# Side-chain edits in a nanobody against a Chryseobacterium NUMOD4 domain-containing protein

The starting design was a 125-residue nanobody (VHH) that met its target, a NUMOD4 domain-containing protein from Chryseobacterium, through all three CDRs and part of its framework. All structures and effects on binding are computed estimates, and none was measured.

Target sequence: MNLPPDIKDQYVRDVLCNTSLQDLPEEEWKLVENFENYAISNYGRLKSLERWTFLPNKTKGKKEPELIMKLILVTQFNQYLQRNFYQIHCSLSSEGKKYRKSIARLVYYHFVEKFDFDDRNILISCNDDNTFHVHYTNLEKITSSEKRLKTFRLNRARNRDFIYKQPVSQYTVEGNWVADFESMYDA

Starting binder: EVQLVESGGGLVQPGGSLRLSCAASGVTGRTIQGGWFRQAPGKGREFVATHYSSGSSGRTNYADSVKGRFTISRDNAGNSVYLQMNSLRAEDTAVYYCLFMIESSGSSLRVKSYWGQGTQVTVSS

This is the structural model for those sequences.
């Protein structure tokens, strides 16, 4: 995961950038639903599982090792707050296609409560407002309306002079992964 | 301890059929992948077929040399994998090895590969 040089969050260093196969204290792993080659942890680490794959134009299989996947840092600059907002994503492969998924959504779905993953009105928020802290105990499910209201309250003192431009809801767009999402247009 | 027992090999004429079976015992976790590999005299071990367990349906892959003639399947419990071999040819002569990829029980969710001892298939007129 490529980090801006000024990110000093301990969870980022100890968890999100930790590629050791050794489990963290009380770390639990679950298969990612519909992606049998991957497991998600209650901390938000992702691993590809040991497996045999078939390469194009070859008759011999290849054993792929178990490894901790590098995560993707999505950065969005908020002009009204004059600061960066971060989200943690991953890239999953299935049948030769790549799918971008939010780590917070995966952790919540597998460790807290199942929800309709395709419902764009359902967002996952961090209780401490720190989007690096994707541990399952720090996540809650909210609606897009609740998120917009929270954003409005935070921006209220700044909006009196600004030209009308509404921030795009990234959670809704990122919650509905498609093959072309790898172009990173939604960042 | 996980043990794999292969059966169904033998001598068959060209154009004939055989059905290989591989049963895993001592399994404490979920079987993620099953498969078959083969090794002909003087050659390295080569891929034949795999069956992934996935959400609504499993995925299968076949080597080009067997596609359309061989069918991999597994039972509903997932601890046995089968290879139906039809229209057999002399070049299919090999020792056939089954493969299971089995998750460990517990919270760590590790996957480990297990191999059978092999069963001989001979296609000869």
């Amino acid at each position: 995961m490529n980090l801006p040089p000024d990110i000093k969050d301990q969870y980022v260093r100890d968890v999100l950038c930790n590629t050791s196969l050794q489990d963290l204290p009380e770390e639990e792993w679950k298969l990612v639903e519909n992606f049998e080659n991957y497991a998600i942890s209650n901390y938000g680490r992702l691993k590809s599982l040991e497996r045999w794959t078939f390469l194009p134009n070859k008759t011999k299989g290849k054993k792929e090792p178990e490894l901790i996947m590098k995560l993707i840092l999505v950065t969005q600059f908020n002009q009204y707050l004059q600061r960066n907002f971060y989200q943690i994503h991953c890239s999953l492969s299935s049948e030769g296609k790549k799918y971008r998924k939010s780590i917070a959504r995966l952790v919540y779905y597998h460790f807290v409560e199942k929800f309709d993953f395709d419902d764009r009105n359902i967002l996952i928020s961090c209780n401490d407002d720190n989007t690096f802290h994707v541990h399952y105990t720090n996540l809650e499910k909210i609606t897009s309306s609740e998120k917009r209201l929270k954003t409005f309250r935070l921006n209220r003192a700044r909006n009196r002079d600004f030209i009308y431009k509404q921030p795009v809801s990234q959670y809704t767009v990122e919650g509905n992964w498609v093959a072309d999402f790898e172009s990173m247009y939604d960042a | 301890e996980v043990q794999l027992v292969e059966s169904g090999g033998g001598l068959v004429q060209p154009g004939g059929s055989l059905r290989l079976s591989c049963a895993a015992s001592g399994v404490t976790g979920r079987t993620i992948q099953g498969g078959w590999f083969r090794q002909a005299p003087g050659k390295g071990r080569e891929f034949v077929a795999t069956h992934y367990s996935s959400g609504s349906s499993g995925r299968t892959n076949y080597a080009d040399s067997v596609k359309g003639r061989f069918t991999i399947s597994r039972d509903n419990a997932g601890n046995s994998v089968y290879l139906q071999m039809n229209s057999l040819r002399a070049e299919d002569t090999a020792v056939y090895y089954c493969l299971f990829m089995i998750e460990s029980s517990g919270s760590s969710l590790r996957v480990k590969s297990y191999w059978g001892q092999g069963t001989q298939v001979t296609v000869s007129s």

Numbering is sequential along each chain. Binder CDR3 lay along the target strand containing Trp29, Lys30 and Leu31, and reached target Lys47 and Leu49. Binder Phe37, Leu99, Met101 and Trp115 surrounded target Trp52, while CDR2 approached target Glu36. Each candidate was made from, and compared with, the best design so far, called the reference.

## 1. p.Tyr52Phe + p.Leu99Asn

Binder Tyr52 (CDR2) contacted target Glu36 and Arg51 and hydrogen-bonded to the target Trp52 backbone; binder Leu99 (CDR3) rested against that tryptophan. Following these edits, the target was predicted to be bound less well than by the reference.

Phe52 kept only the Glu36 contact and Asn99 scarcely reached the tryptophan, although binder Met101 gained contact with target Arg51. Lost nonpolar cover, the missing hydrogen bond, or both could explain the decline.

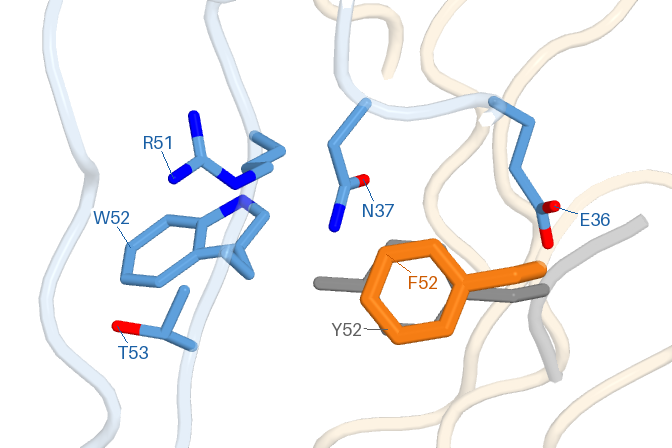
Binder p.Tyr52Phe near target Glu36, Arg51 and Trp52, with the old side chain gray, the new one orange and target residues blue. Throughout, dashed lines are the polar contacts of just the one model drawn; the text follows the consensus of the predictions, so the two can differ.

## 2. p.Leu109Arg

Binder Leu109 (CDR3) nestled among target Trp29, Lys30, Leu31 and Leu49, with a backbone hydrogen bond to target Lys47. The change severely hurt predicted binding.

No reliable pose emerged. A long, charged side chain was probably ill suited to this largely nonpolar site between two lysines.

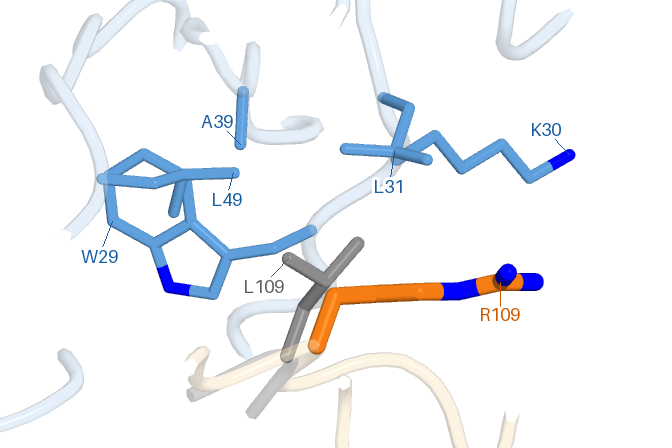
Binder p.Leu109Arg laid onto the earlier pose, near target Trp29, Leu31 and Leu49.

## 3. p.Ser107Asp + p.Leu109Tyr

Binder Ser107 (CDR3) touched target Glu28 and paired backbones with target Trp29, while Leu109 occupied its nonpolar site. With both edits introduced, binding was expected to weaken greatly.

The pose was again uncertain. Tyrosine may have been too bulky, or aspartate repelled by Glu28; the effects could not be separated.

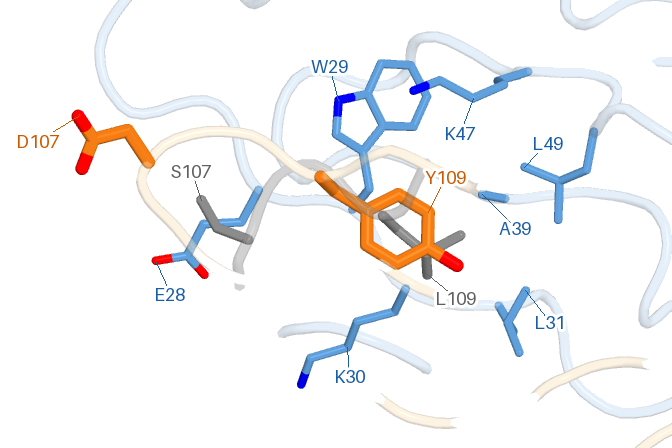
Binder p.Ser107Asp + p.Leu109Tyr near target Glu28, Trp29 and Leu31.

## 4. p.Ser108Lys + p.Leu109Arg

Binder Ser108 (CDR3) hydrogen-bonded to target Asp23 and, like the neighbouring Leu109, to Lys47 through the backbone. The binder with both edits was a far weaker predicted hit than the reference.

It could not be placed with confidence. Arg109 alone had been similarly damaging, so little could be inferred about Lys108.

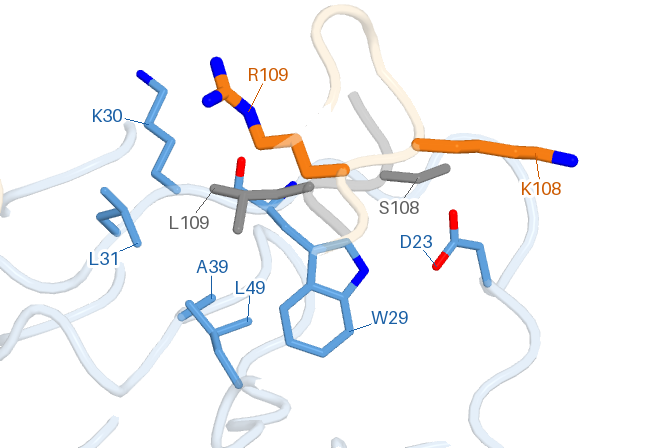
Binder p.Ser108Lys + p.Leu109Arg laid onto the earlier pose, near target Asp23, Trp29 and Leu31.

## 5. p.Glu103Leu

Binder Glu103 (CDR3) only grazed target Leu31. Following the edit, the target was predicted to be bound better, and this candidate became the reference.

Leu103 settled against Leu31, probably a better partner for it than a carboxylate. Binder Val111 also gained contact with target Glu50, while binder Leu109 lost contact with target Leu49.

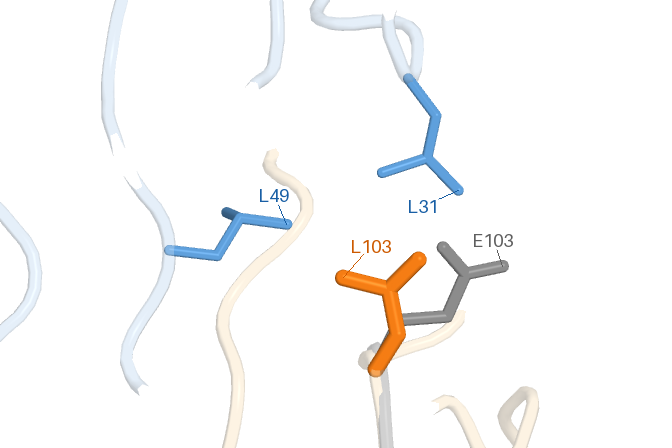
Binder p.Glu103Leu near target Leu31 and Leu49.

## 6. p.Gly55Ser

Binder Gly55 (CDR2) had no consistent target contact. The change was neutral for predicted binding.

Ser55 merely brushed target Glu36, apparently too lightly to matter.

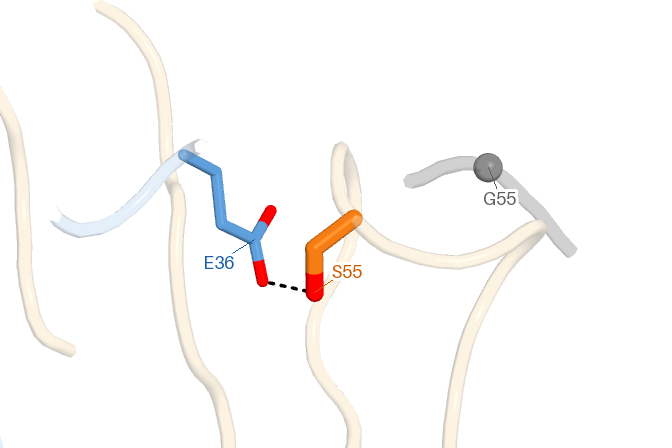
Binder p.Gly55Ser near target Glu36, with the old binder laid onto the new pose.

## 7. p.Ser108Ala

Binder Ser108 hydrogen-bonded to target Asp23 and, through the backbone, to target Lys47. With alanine introduced, binding was expected to stay about the same.

Ala108 kept the backbone bond but lost the Asp23 bond, suggesting that the hydroxyl contributed little.

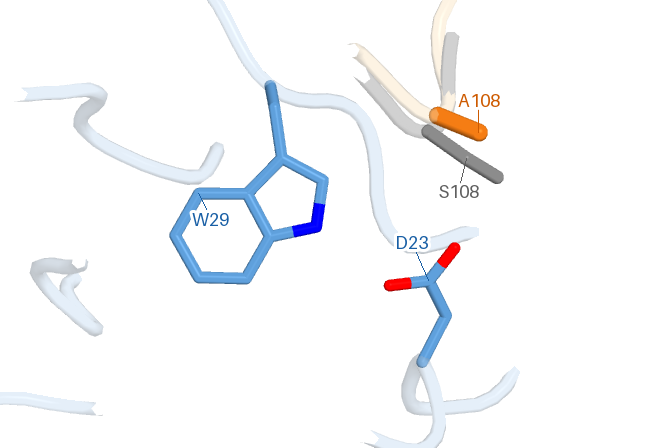
Binder p.Ser108Ala near target Asp23 and Trp29.

## 8. p.Arg110Asn

In the reference, binder Arg110 (CDR3) formed a salt bridge with target Glu66 but lay near the similarly charged target Lys47. The edited binder was a comparable predicted hit.

Asn110 hydrogen-bonded to Glu66. Losing attraction and repulsion together may have left the balance unchanged.

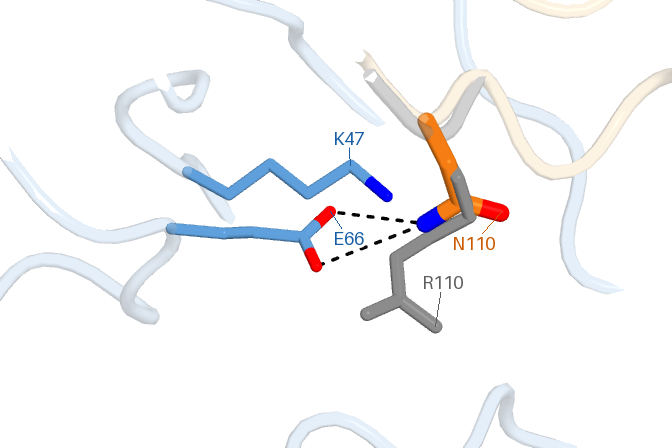
Binder p.Arg110Asn near target Lys47 and Glu66.

## 9. p.Ser107Trp

Binder Ser107 lay against target Glu28 and paired backbones with target Trp29. Following the edit, the target was predicted to be bound as well as by the reference.

Trp107 preserved both interactions and added none, suggesting room for bulk but no reward for it.

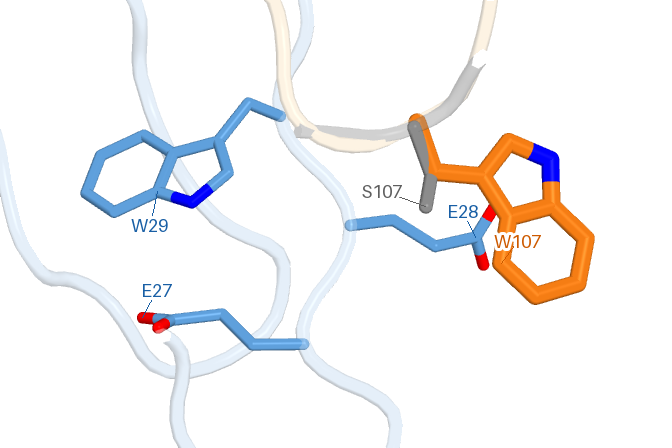
Binder p.Ser107Trp near target Glu27, Glu28 and Trp29.

## 10. p.Tyr52Phe

Binder Tyr52 hydrogen-bonded to the target Trp52 backbone. The change was neutral in the predictions of binding.

Phe52 lost that bond and only skimmed target Asn37. The hydroxyl thus seemed dispensable, pointing to p.Leu99Asn as the likelier liability in candidate 1, although the references differed.

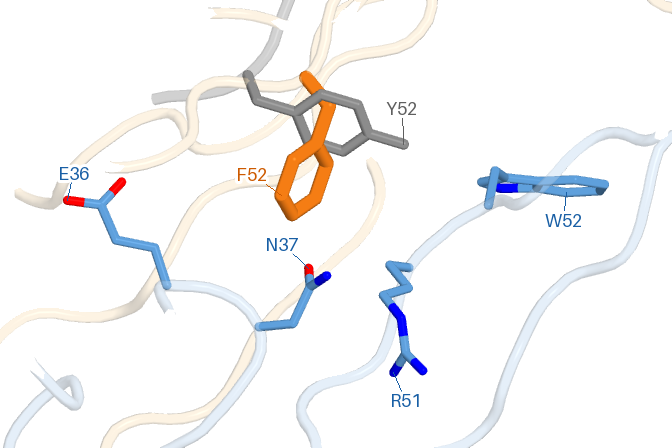
Binder p.Tyr52Phe near target Glu36, Asn37, Arg51 and Trp52.

## 11. p.Arg30Leu

Binder Arg30 (CDR1) now made only marginal contact with target Leu31. With leucine introduced, binding was expected to remain similar.

Leu30 found no lasting partner, so its nonpolar side chain presumably went unused.

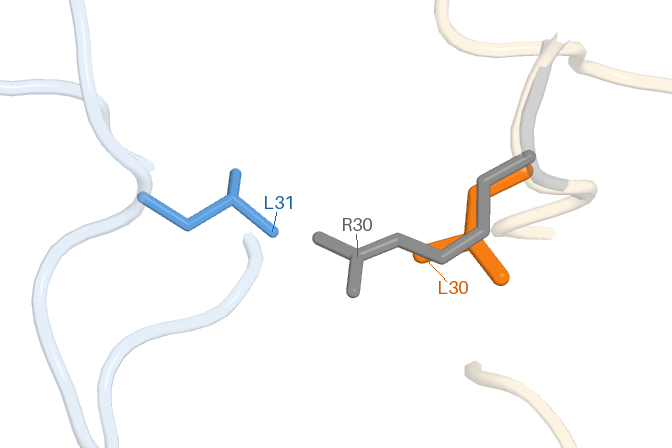
Binder p.Arg30Leu near target Leu31.

## 12. p.Gln33Leu

Binder Gln33 (CDR1) hydrogen-bonded to the target Trp52 backbone. The binder with this edit was predicted to be a hit on a par with the reference.

Leu33 made no persistent contact, and binder Tyr52 also lost its bond to that backbone. These polar interactions apparently carried little weight.

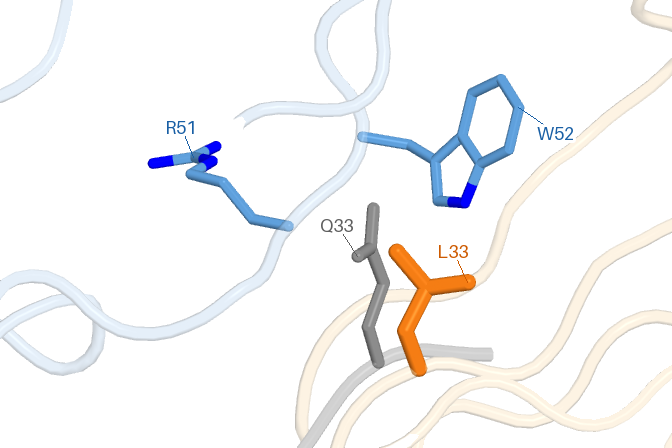
Binder p.Gln33Leu near target Arg51 and Trp52.

## 13. p.Gln33Glu

The same binder glutamine, bonded to the target Trp52 backbone, was replaced by its acidic counterpart. Following the edit, the target was predicted to be bound about equally well.

Glu33 lightly touched target Arg51, Trp52 and Phe54 without forming a salt bridge. The bonds from binder positions 33 and 52 were again lost at little apparent cost.

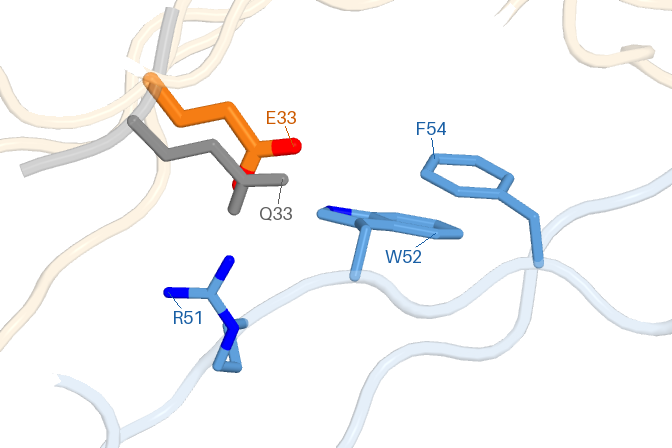
Binder p.Gln33Glu near target Arg51, Trp52 and Phe54.

## 14. p.Ile32Arg + p.Ser107Arg

Binder Ile32 (CDR1) had no regular target contact; binder Ser107 touched target Glu28 and the target Trp29 backbone. The combined change helped predicted binding, and the candidate became the reference.

Arg32 lay against target Glu36, hydrogen-bonding to its backbone and to target Asn37. Arg107 kept the serine's contacts and added a salt bridge to target Glu26, while binder Arg59 lost contact with target Glu95. Both arginines plausibly suited these acidic loops, but neither was tested alone.

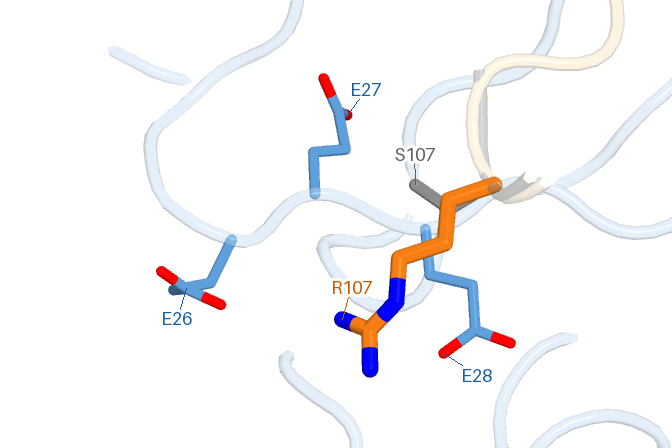
Binder p.Ser107Arg near target Glu26, Glu27 and Glu28.

## 15. p.Gly55Ser

In the new reference, binder Gly55 formed a backbone hydrogen bond with target Glu36. With serine introduced, binding was expected to change little.

Ser55 retained the bond, which presumably needed no particular side chain.

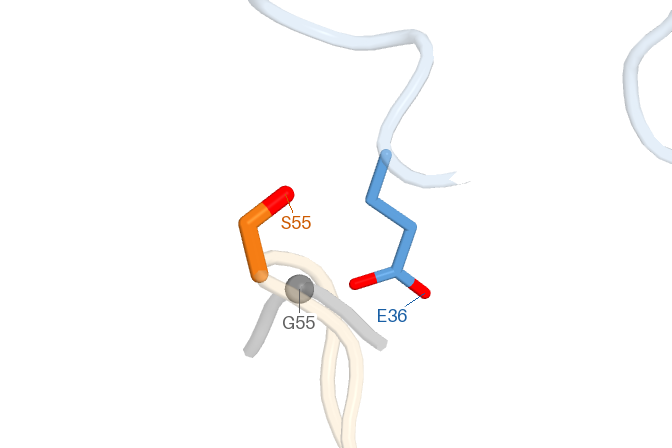
Binder p.Gly55Ser near target Glu36.

## 16. p.Gln33His + p.Leu103Phe

Binder Gln33 touched target Trp52 and hydrogen-bonded to its backbone; binder Leu103 rested against target Leu31. The binder with both edits was a weaker predicted hit than the reference.

His33 left Trp52 and only grazed target Asn37, while Phe103 contacted both Leu31 and target Leu49. Earlier tolerance at position 33 hinted that phenylalanine fitted poorly despite its wider contact, but histidine could also have been responsible.

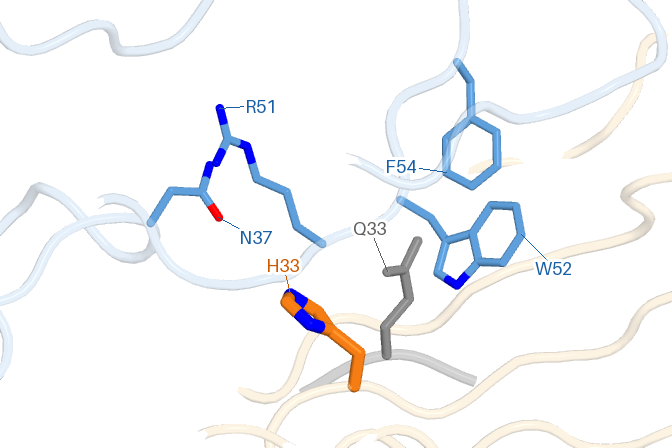
Binder p.Gln33His near target Asn37, Arg51, Trp52 and Phe54.

## 17. p.Ser113Glu

Binder Ser113 (CDR3) hydrogen-bonded to target Glu50. Following the edit, the target was predicted to be bound better, and the candidate became the reference.

Glu113 hydrogen-bonded to target Trp52 and lay against target Lys63 in a salt bridge. These gains apparently outweighed the like charge of nearby Glu50 and the loss of packing between binder Arg110 and target Glu66.

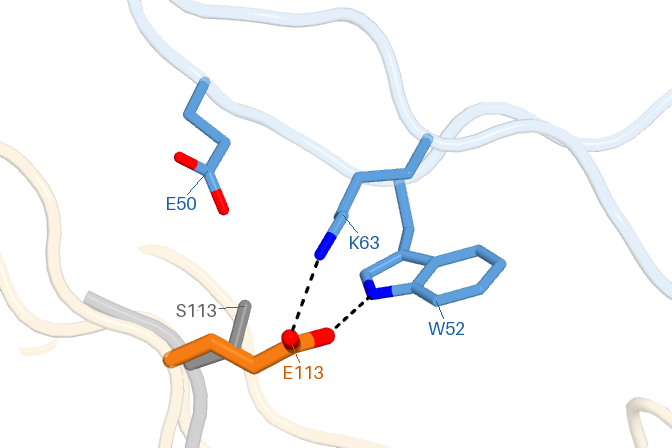
Binder p.Ser113Glu near target Glu50, Trp52 and Lys63.

## 18. p.Thr31Val

Binder Thr31 (CDR1) made no sustained target contact. The change was neutral for predicted binding.

Val31 likewise stayed clear of the target, consistent with a position outside the interface.

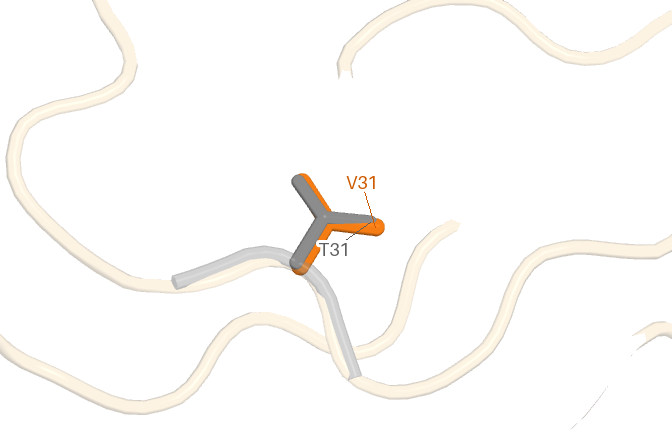
Binder p.Thr31Val, with no target residue close enough to be drawn.

## The final design and what the target favored

Candidate 17 was the best overall, carrying p.Ile32Arg + p.Glu103Leu + p.Ser107Arg + p.Ser113Glu. It was predicted to bind far better than the starting design, with a confidently modelled interface.

Final binder: EVQLVESGGGLVQPGGSLRLSCAASGVTGRTRQGGWFRQAPGKGREFVATHYSSGSSGRTNYADSVKGRFTISRDNAGNSVYLQMNSLRAEDTAVYYCLFMILSSGRSLRVKEYWGQGTQVTVSS

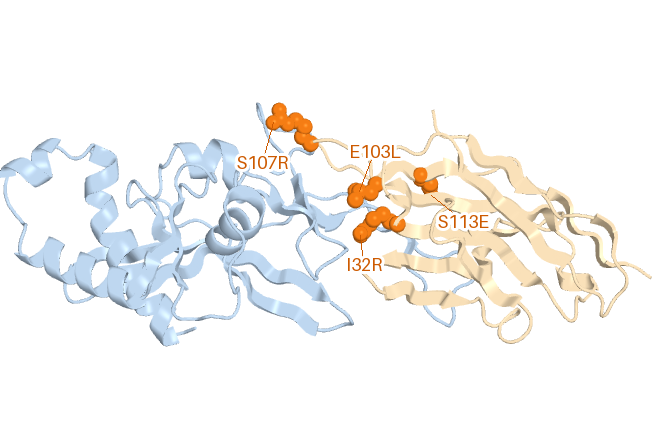
The final complex, with the target pale blue, the binder pale orange and side chains that differ from the start as orange spheres.

The predictions favored nonpolar side chains over two target patches. At the patch around target Trp29 and Leu31, they favored leucine at binder positions 109 and 103, with positions 107 to 109 bonded to the target through the backbone. At target Trp52 and Phe54, the final design retained cover from binder Phe37, Phe47, Leu99, Met101 and Trp115, though only Leu99 was ever edited.

Around these patches, the predictions favored charged side chains that reached a partner: binder Glu113 at target Lys63 and, as a pair, binder Arg32 at target Glu36 and Arg107 at target Glu26 and Glu28. Single edits at binder positions 30, 31, 33, 52, 55, 108 and 110 made little computed difference, even when hydrogen bonds were lost.

Above all, the predictions argued against replacing binder Leu109, particularly with arginine. Tyr109 with Asp107, Asn99 with Phe52, and Phe103 with His33 were also disfavored, each on evidence from the pair alone.